# Substitutions in a nanobody against a thermonuclease family protein

Target, a thermonuclease family protein from Hyphomicrobiales: MIPKNLLLCALLVSIGGAEAAAQSINKWPICGRAKRVTCIVDGDTFWMDRVKYRLEGVDTPESGNLAKCEREQKLADAATFELQRLMEANHLYFQRHHNDRYGRVIVTVRTQSGDDIADLLVRSGHGRPYFGGRRDAYEWCRGG

Starting nanobody (each chain is numbered sequentially): EVQLVESGGGLVQAGGSLRLSCVASGIIIEDYYMAWYRQPPGNERDWVATIDYDLTDYADSVKGRFTVSRDNAKNTLYLQMNSLEPEDTATYYCWDDSNRIWGQGTLVTVSS

Folding the sequences together gives this model.
Amino acid sequence: MIPKNLLLCALLVSIGGAEAAAQSINKWPICGRAKRVTCIVDGDTFWMDRVKYRLEGVDTPESGNLAKCEREQKLADAATFELQRLMEANHLYFQRHHNDRYGRVIVTVRTQSGDDIADLLVRSGHGRPYFGGRRDAYEWCRGG
Amino acid sequence: EVQLVESGGGLVQAGGSLRLSCVASGIIIEDYYMAWYRQPPGNERDWVATIDYDLTDYADSVKGRFTVSRDNAKNTLYLQMNSLEPEDTATYYCWDDSNRIWGQGTLVTVSS
């Protein structure tokens, strides 16, 4: 039990904001078209508290008009839901690095057991290891 | 079908100002997370500015000089660019994040 007003909820200390800052985010809805607060964009991109983040170390398929084929779109949907599942199933720890050229904060996200969410996506086949550089735009469209 | 059409680019002297427009069809722009990007010659696209309902944000390189806004009656997104520098030379693109749609781009050239 964490007794401070800036920590976890149990016996109430006067400041709910401090306990809220210590609590995990339990719901990770898929993003709508606007009012981006906390939501999943796709397999490697999400919003938290109105800040856009990109998972370091993984690249996932593109969706919508950026997808190069129907297979890529289906894989993108799967990766999006897998990120949602991982984020909702775990207590998460965030290590922020730098902003990229797209206005996103590059971040490492770990579970309570120390697992890196990016590594979990790679191991489940939803993403590929990625640490910068050129990507093969058609990688996700080739055989299964 | 969603379409985004940029206009207002051109040649301008350093220190000058220019306003870009992005007319949207197929969406009601007020309800969408919208952004401006730019692609300098020979480089990749870089984020410039974002508008989401009443919130705006800017890349550090343009903060204080550029302002994103919209006119909901005209369904149009704007980028007001002041104190232009040669490094602002680029093709500027309007972006709809939800539909993953780019406009065609409008070229801005800033001469020294």

All structures and binding changes here are computational predictions, not measurements.

Round 1. Q: Does changing the binder's tyrosine 33 to aspartate and arginine 100 to tyrosine predict stronger or weaker binding? A: Far weaker, so the starting nanobody remains the working design. In CDR3, Arg100 forms salt bridges with target Asp42 and Glu62, which neutral tyrosine cannot replace. In CDR1, Tyr33 rests against target Arg36 and Trp47. The variant has no reliable pose, and either substitution could be responsible.

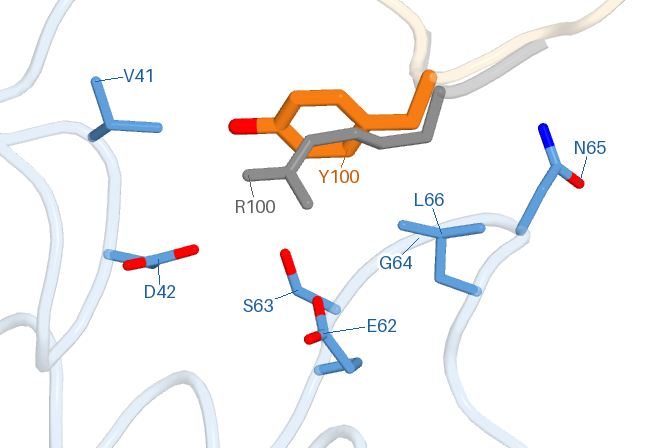
Arginine 100 to tyrosine, overlaid on the earlier pose near target Asp42 and Glu62, with the old side chain gray, the new orange and target residues blue. In every panel, a dashed line is a polar contact in that particular model; the text goes by what most predictions agree on, which may be fewer bonds.

Round 2. Q: Can I order tyrosine 33 to isoleucine with serine 98 to alanine and expect to keep binding? A: No, predicted binding drops sharply. Isoleucine removes the ring lying against target Arg36 and Trp47, while alanine removes the hydroxyl from a CDR3 residue touching target Arg33. The new contacts are too uncertain to separate these effects.

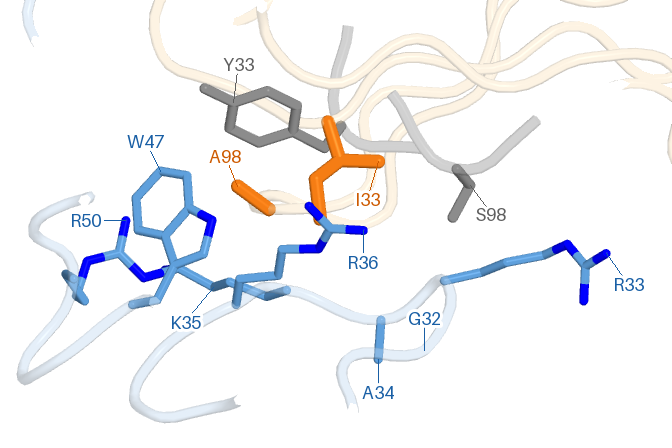
Tyrosine 33 to isoleucine and serine 98 to alanine, near target Arg33, Arg36 and Trp47.

Round 3. Q: Is predicted binding impaired by tyrosine 33 to phenylalanine, aspartate 52 to valine and leucine 55 to isoleucine? A: Yes, severely. In CDR2, Asp52 pairs with target Arg50 and hydrogen-bonds to the backbone of target Lys35 and Arg36, while Leu55 leans on Arg50. No dependable pose emerges, but valine's side chain can make none of those polar bonds.

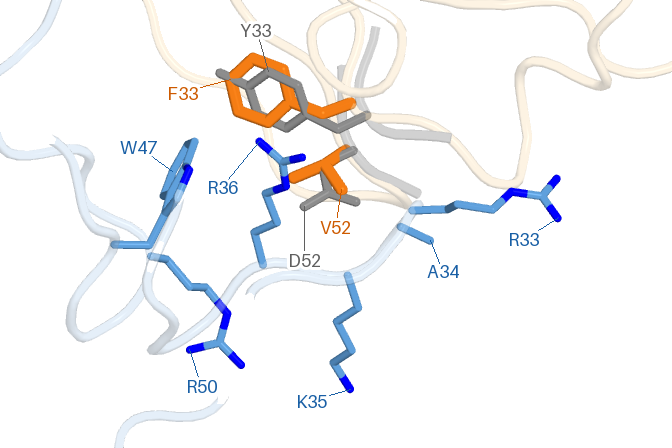
Aspartate 52 to valine and tyrosine 33 to phenylalanine, near target Lys35, Arg36 and Arg50.

Round 4. Q: Do tyrosine 33 to tryptophan and tyrosine 53 to phenylalanine reduce modelled binding? A: Yes, they reduce it. Tyr53 in CDR2 lies against target Lys35, and phenylalanine keeps its ring. Tryptophan is the larger change and may crowd target Arg36 and Trp47, though the model cannot place this variant with confidence.

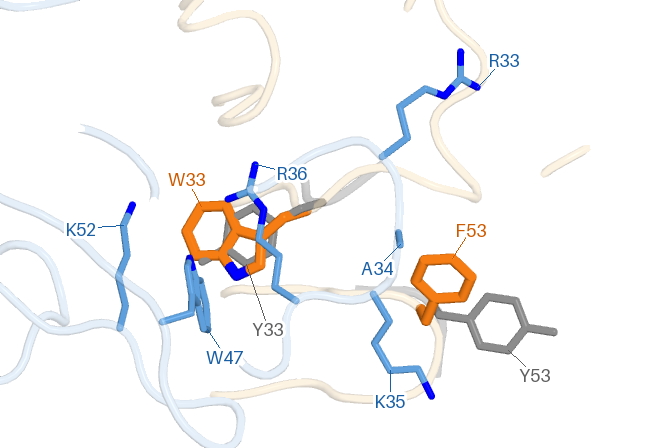
Tyrosine 33 to tryptophan and tyrosine 53 to phenylalanine, near target Lys35, Arg36 and Trp47.

Round 5. Q: Is the binder improved by tyrosine 33 to phenylalanine and aspartate 52 to valine? A: It appears not; predicted binding is much worse. This repeats round 3 with Leu55 intact, so that loss does not require the isoleucine. The pose is again uncertain. Removing Asp52's charge beside target Arg50 is a plausible cause, but phenylalanine may contribute.

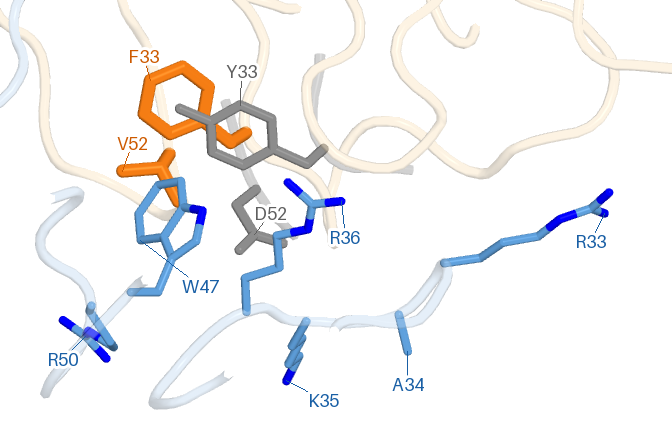
Tyrosine 33 to phenylalanine and aspartate 52 to valine, near target Arg36, Trp47 and Arg50.

Round 6. Q: Do tyrosine 33 to aspartate, tyrosine 53 to glutamine and asparagine 99 to leucine make a stronger or weaker binder? A: A far weaker one, by prediction. Two rings that cover target Lys35, Arg36 and Trp47 give way to smaller polar groups. Asn99 in CDR3 bonds to target Asn65 through its backbone, which leucine could in principle preserve, but there is no trustworthy pose to check.

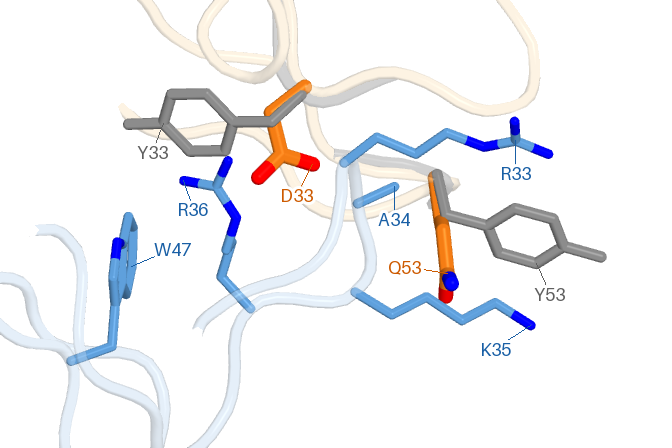
Tyrosine 33 to aspartate and tyrosine 53 to glutamine, overlaid on the earlier pose near target Lys35, Arg36 and Trp47.

Round 7. Q: Can I order tyrosine 32 to arginine with serine 98 to asparagine without losing binding? A: Yes, predicted binding holds about steady, though the working design stays unchanged. Arginine replaces a CDR1 ring resting on target Arg33, bringing like charges together, and binder Asp31 loses its salt bridge to that residue. Meanwhile, Asn98 hydrogen-bonds to the backbone of target Gly32, and binder Asp54 pairs with target Lys35. Gains and losses may cancel.

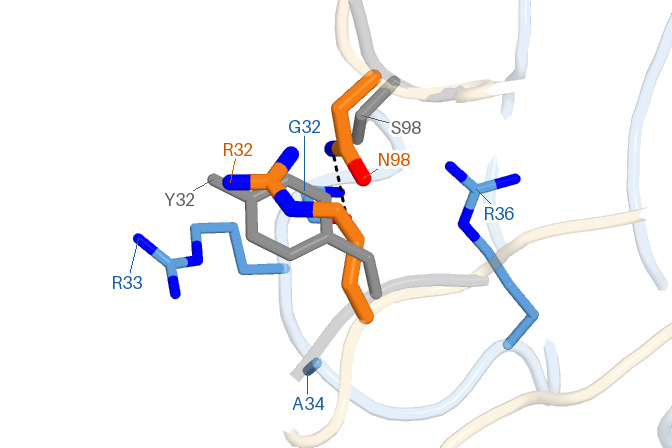
Serine 98 to asparagine and tyrosine 32 to arginine, near target Gly32 and Arg33.

Round 8. Q: Is modelled binding impaired by aspartate 31 to glutamate, aspartate 97 to isoleucine and serine 98 to glycine? A: Yes, badly. Glutamate keeps the charge facing target Arg33, but isoleucine cannot reproduce the salt bridges from Asp97 in CDR3 to target Arg36 and Lys52. Glycine may also loosen the loop. With the pose unresolved, these remain inferences.

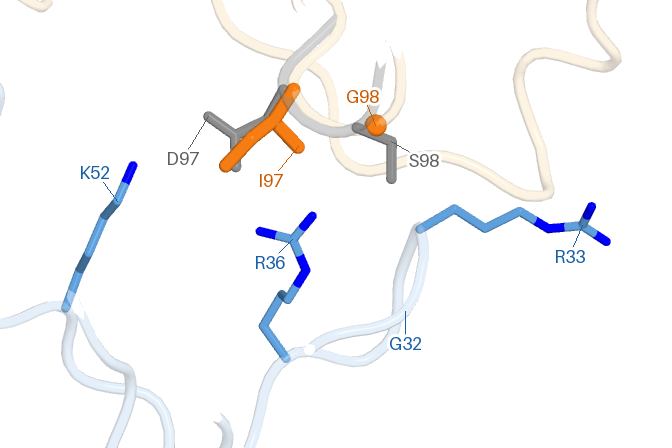
Aspartate 97 to isoleucine and serine 98 to glycine, overlaid on the earlier pose near target Arg33, Arg36 and Lys52.

Round 9. Q: Do aspartate 52 to glutamate and leucine 55 to asparagine reduce predicted binding? A: Yes, greatly. Both original residues touch target Arg50. Glutamate retains the charge but is a carbon longer, which may spoil Asp52's hydrogen bonds to the target backbone, and asparagine gives up leucine's nonpolar surface. No reliable pose distinguishes the two explanations.

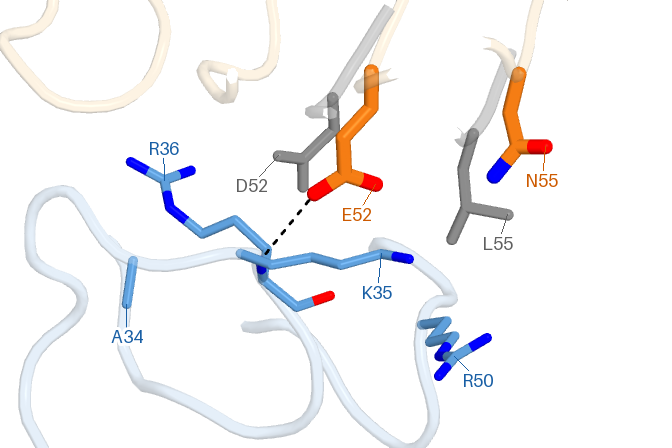
Aspartate 52 to glutamate and leucine 55 to asparagine, near target Lys35, Arg36 and Arg50.

Round 10. Q: Is the binder improved by tyrosine 32 to asparagine, tyrosine 33 to phenylalanine and aspartate 97 to leucine? A: It appears not; computed binding falls steeply. The new arrangement is uncertain, but the ring on target Arg33 is gone and, as in round 8, a hydrophobic residue replaces the acid serving target Arg36 and Lys52. That lost charge is a likely contributor.

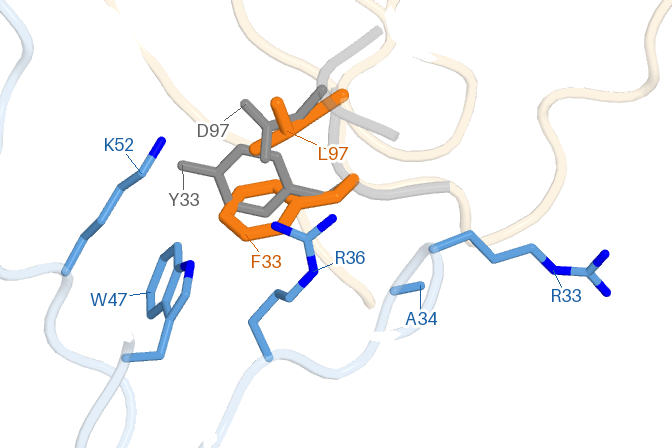
Tyrosine 33 to phenylalanine and aspartate 97 to leucine, overlaid on the earlier pose near target Arg36, Trp47 and Lys52.

Round 11. Q: Do tyrosine 33 to valine, tyrosine 53 to phenylalanine and serine 98 to asparagine predict stronger or weaker binding? A: Stronger, and all three enter the working design. Val33 still touches target Arg36, though it loses the contact with target Trp47 and the backbone bond to target Arg33. Phe53 stays on target Lys35, and Asn98 again bonds to the backbone of target Gly32. Binder Asp54 gains salt bridges with target Lys35 and Arg50, suggesting that CDR2 settles differently. No single substitution can take the credit, and the contacts do not explain why valine fares well here when the similar isoleucine did not in round 2.

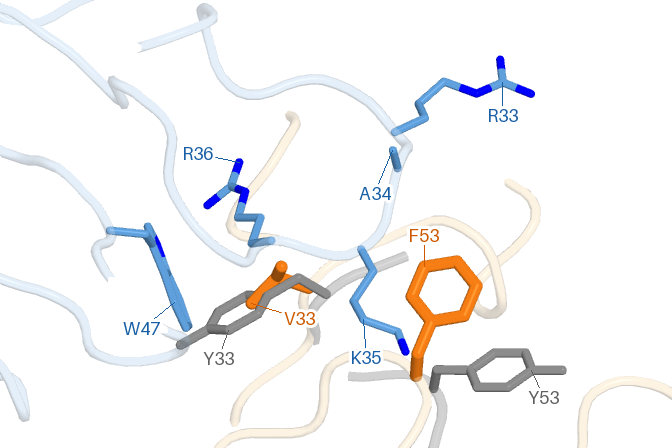
Tyrosine 33 to valine and tyrosine 53 to phenylalanine, near target Lys35, Arg36 and Trp47.

Round 12. Q: Can I order aspartate 52 to glutamine, tryptophan 95 to phenylalanine and aspartate 97 to tryptophan without worrying about binding? A: No, it is expected to fall far below the working design's. The binder loses acids that pair with target Arg50, Arg36 and Lys52, and the CDR3 ring against target Leu66 shrinks. The pose is unreliable, but poorer charge matching seems a likely cause.

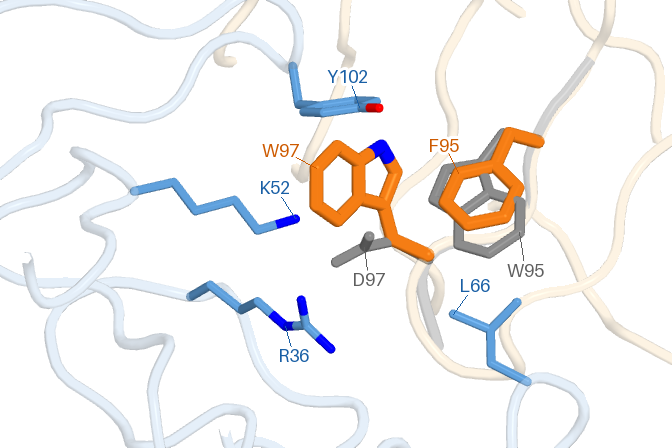
Aspartate 97 to tryptophan and tryptophan 95 to phenylalanine, overlaid on the earlier pose near target Arg36, Lys52 and Leu66.

Round 13. Q: Is predicted binding impaired by tyrosine 32 to leucine and asparagine 99 to serine? A: Not at all; it is enhanced, and both join the working design. Tyr32 by now only grazes target Arg33, as does leucine. Ser99 keeps the hydrogen bond to target Asn65, which uses the binder's backbone. These unchanged contacts do not explain the gain.

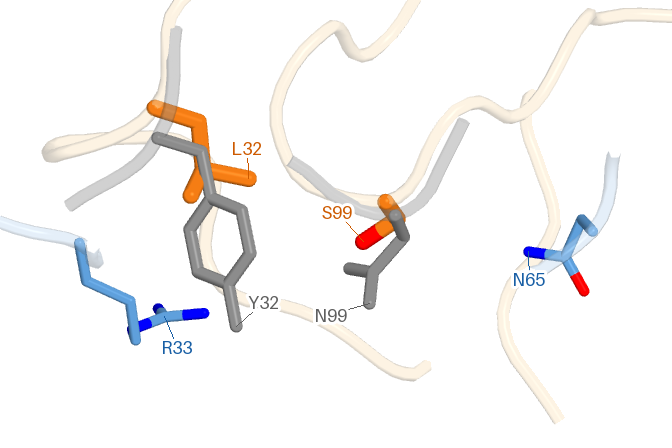
Asparagine 99 to serine and tyrosine 32 to leucine, near target Asn65 and Arg33.

Round 14. Q: Do aspartate 54 to tyrosine, leucine 55 to isoleucine and serine 99 to leucine reduce modelled binding? A: Yes, substantially. Tyrosine cannot supply Asp54's salt bridges to target Lys35 and Arg50. Isoleucine reshapes the neighboring contact with Arg50, and leucine adds bulk near target Asn65. Without a convincing pose, the lost charge is only a suspect.

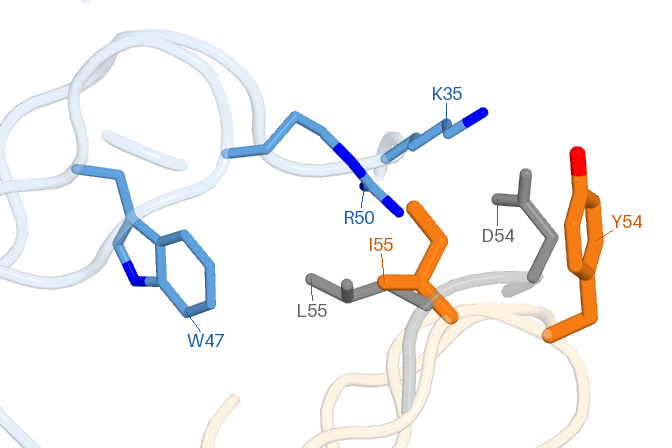
Aspartate 54 to tyrosine and leucine 55 to isoleucine, overlaid on the earlier pose near target Lys35 and Arg50.

Round 15. Q: Is the binder improved by aspartate 52 to glutamate, phenylalanine 53 to tryptophan and aspartate 54 to glutamate? A: It appears not; predicted binding worsens greatly. Every charge is retained, but three consecutive side chains grow beside target Lys35 and Arg50. Although the pose is uncertain, this suggests that fit matters here as well as charge.

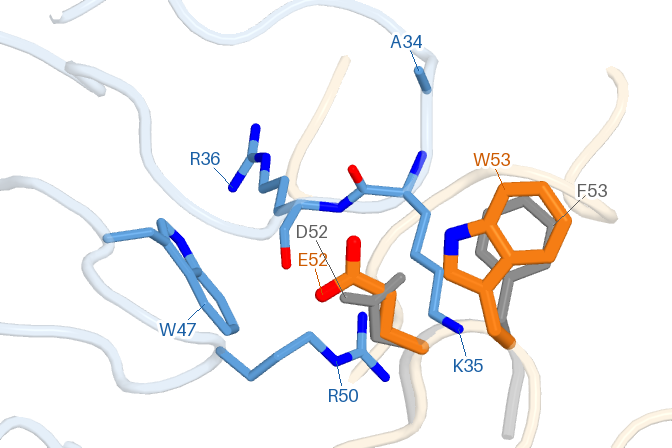
Aspartate 52 to glutamate and phenylalanine 53 to tryptophan, overlaid on the earlier pose near target Lys35 and Arg50.

The best design overall comes from round 13 and carries Leu32, Val33, Phe53, Asn98 and Ser99. It is predicted to bind far better than the starting nanobody, with moderate confidence in its interface.

Final nanobody: EVQLVESGGGLVQAGGSLRLSCVASGIIIEDLVMAWYRQPPGNERDWVATIDFDLTDYADSVKGRFTVSRDNAKNTLYLQMNSLEPEDTATYYCWDDNSRIWGQGTLVTVSS

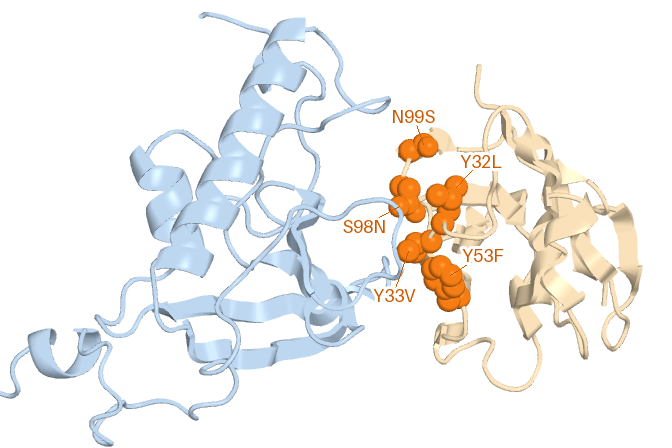
The final complex, with the target pale blue, the binder pale orange and side chains that differ from the start as orange spheres.

## What this target wants

The predictions favor short acids facing the target's basic residues: binder Asp52 at Arg50, Asp54 at Lys35 and Arg50, and Asp97 at Arg36 and Lys52. Binder Arg100 supplies the opposite charge for target Asp42 and Glu62.

Around these, the favored binder has compact Val33 on target Arg36, Phe53 on Lys35, Leu55 on Arg50 and Trp95 on Leu66. Its Asn98 bonds to the backbone of target Gly32, while Ser99 and Ile101 meet target Asn65. The framework also contributes, although it was never varied: binder Glu44 and Asp46 pair with target Arg101, and binder Tyr37 and Trp47 rest on target Tyr102.

Because substitutions always came in groups, the cautions apply to combinations. The predictions favor avoiding those that neutralize binder positions 52, 54, 97 or 100, lengthen the CDR2 acids, or put aspartate or tryptophan at position 33.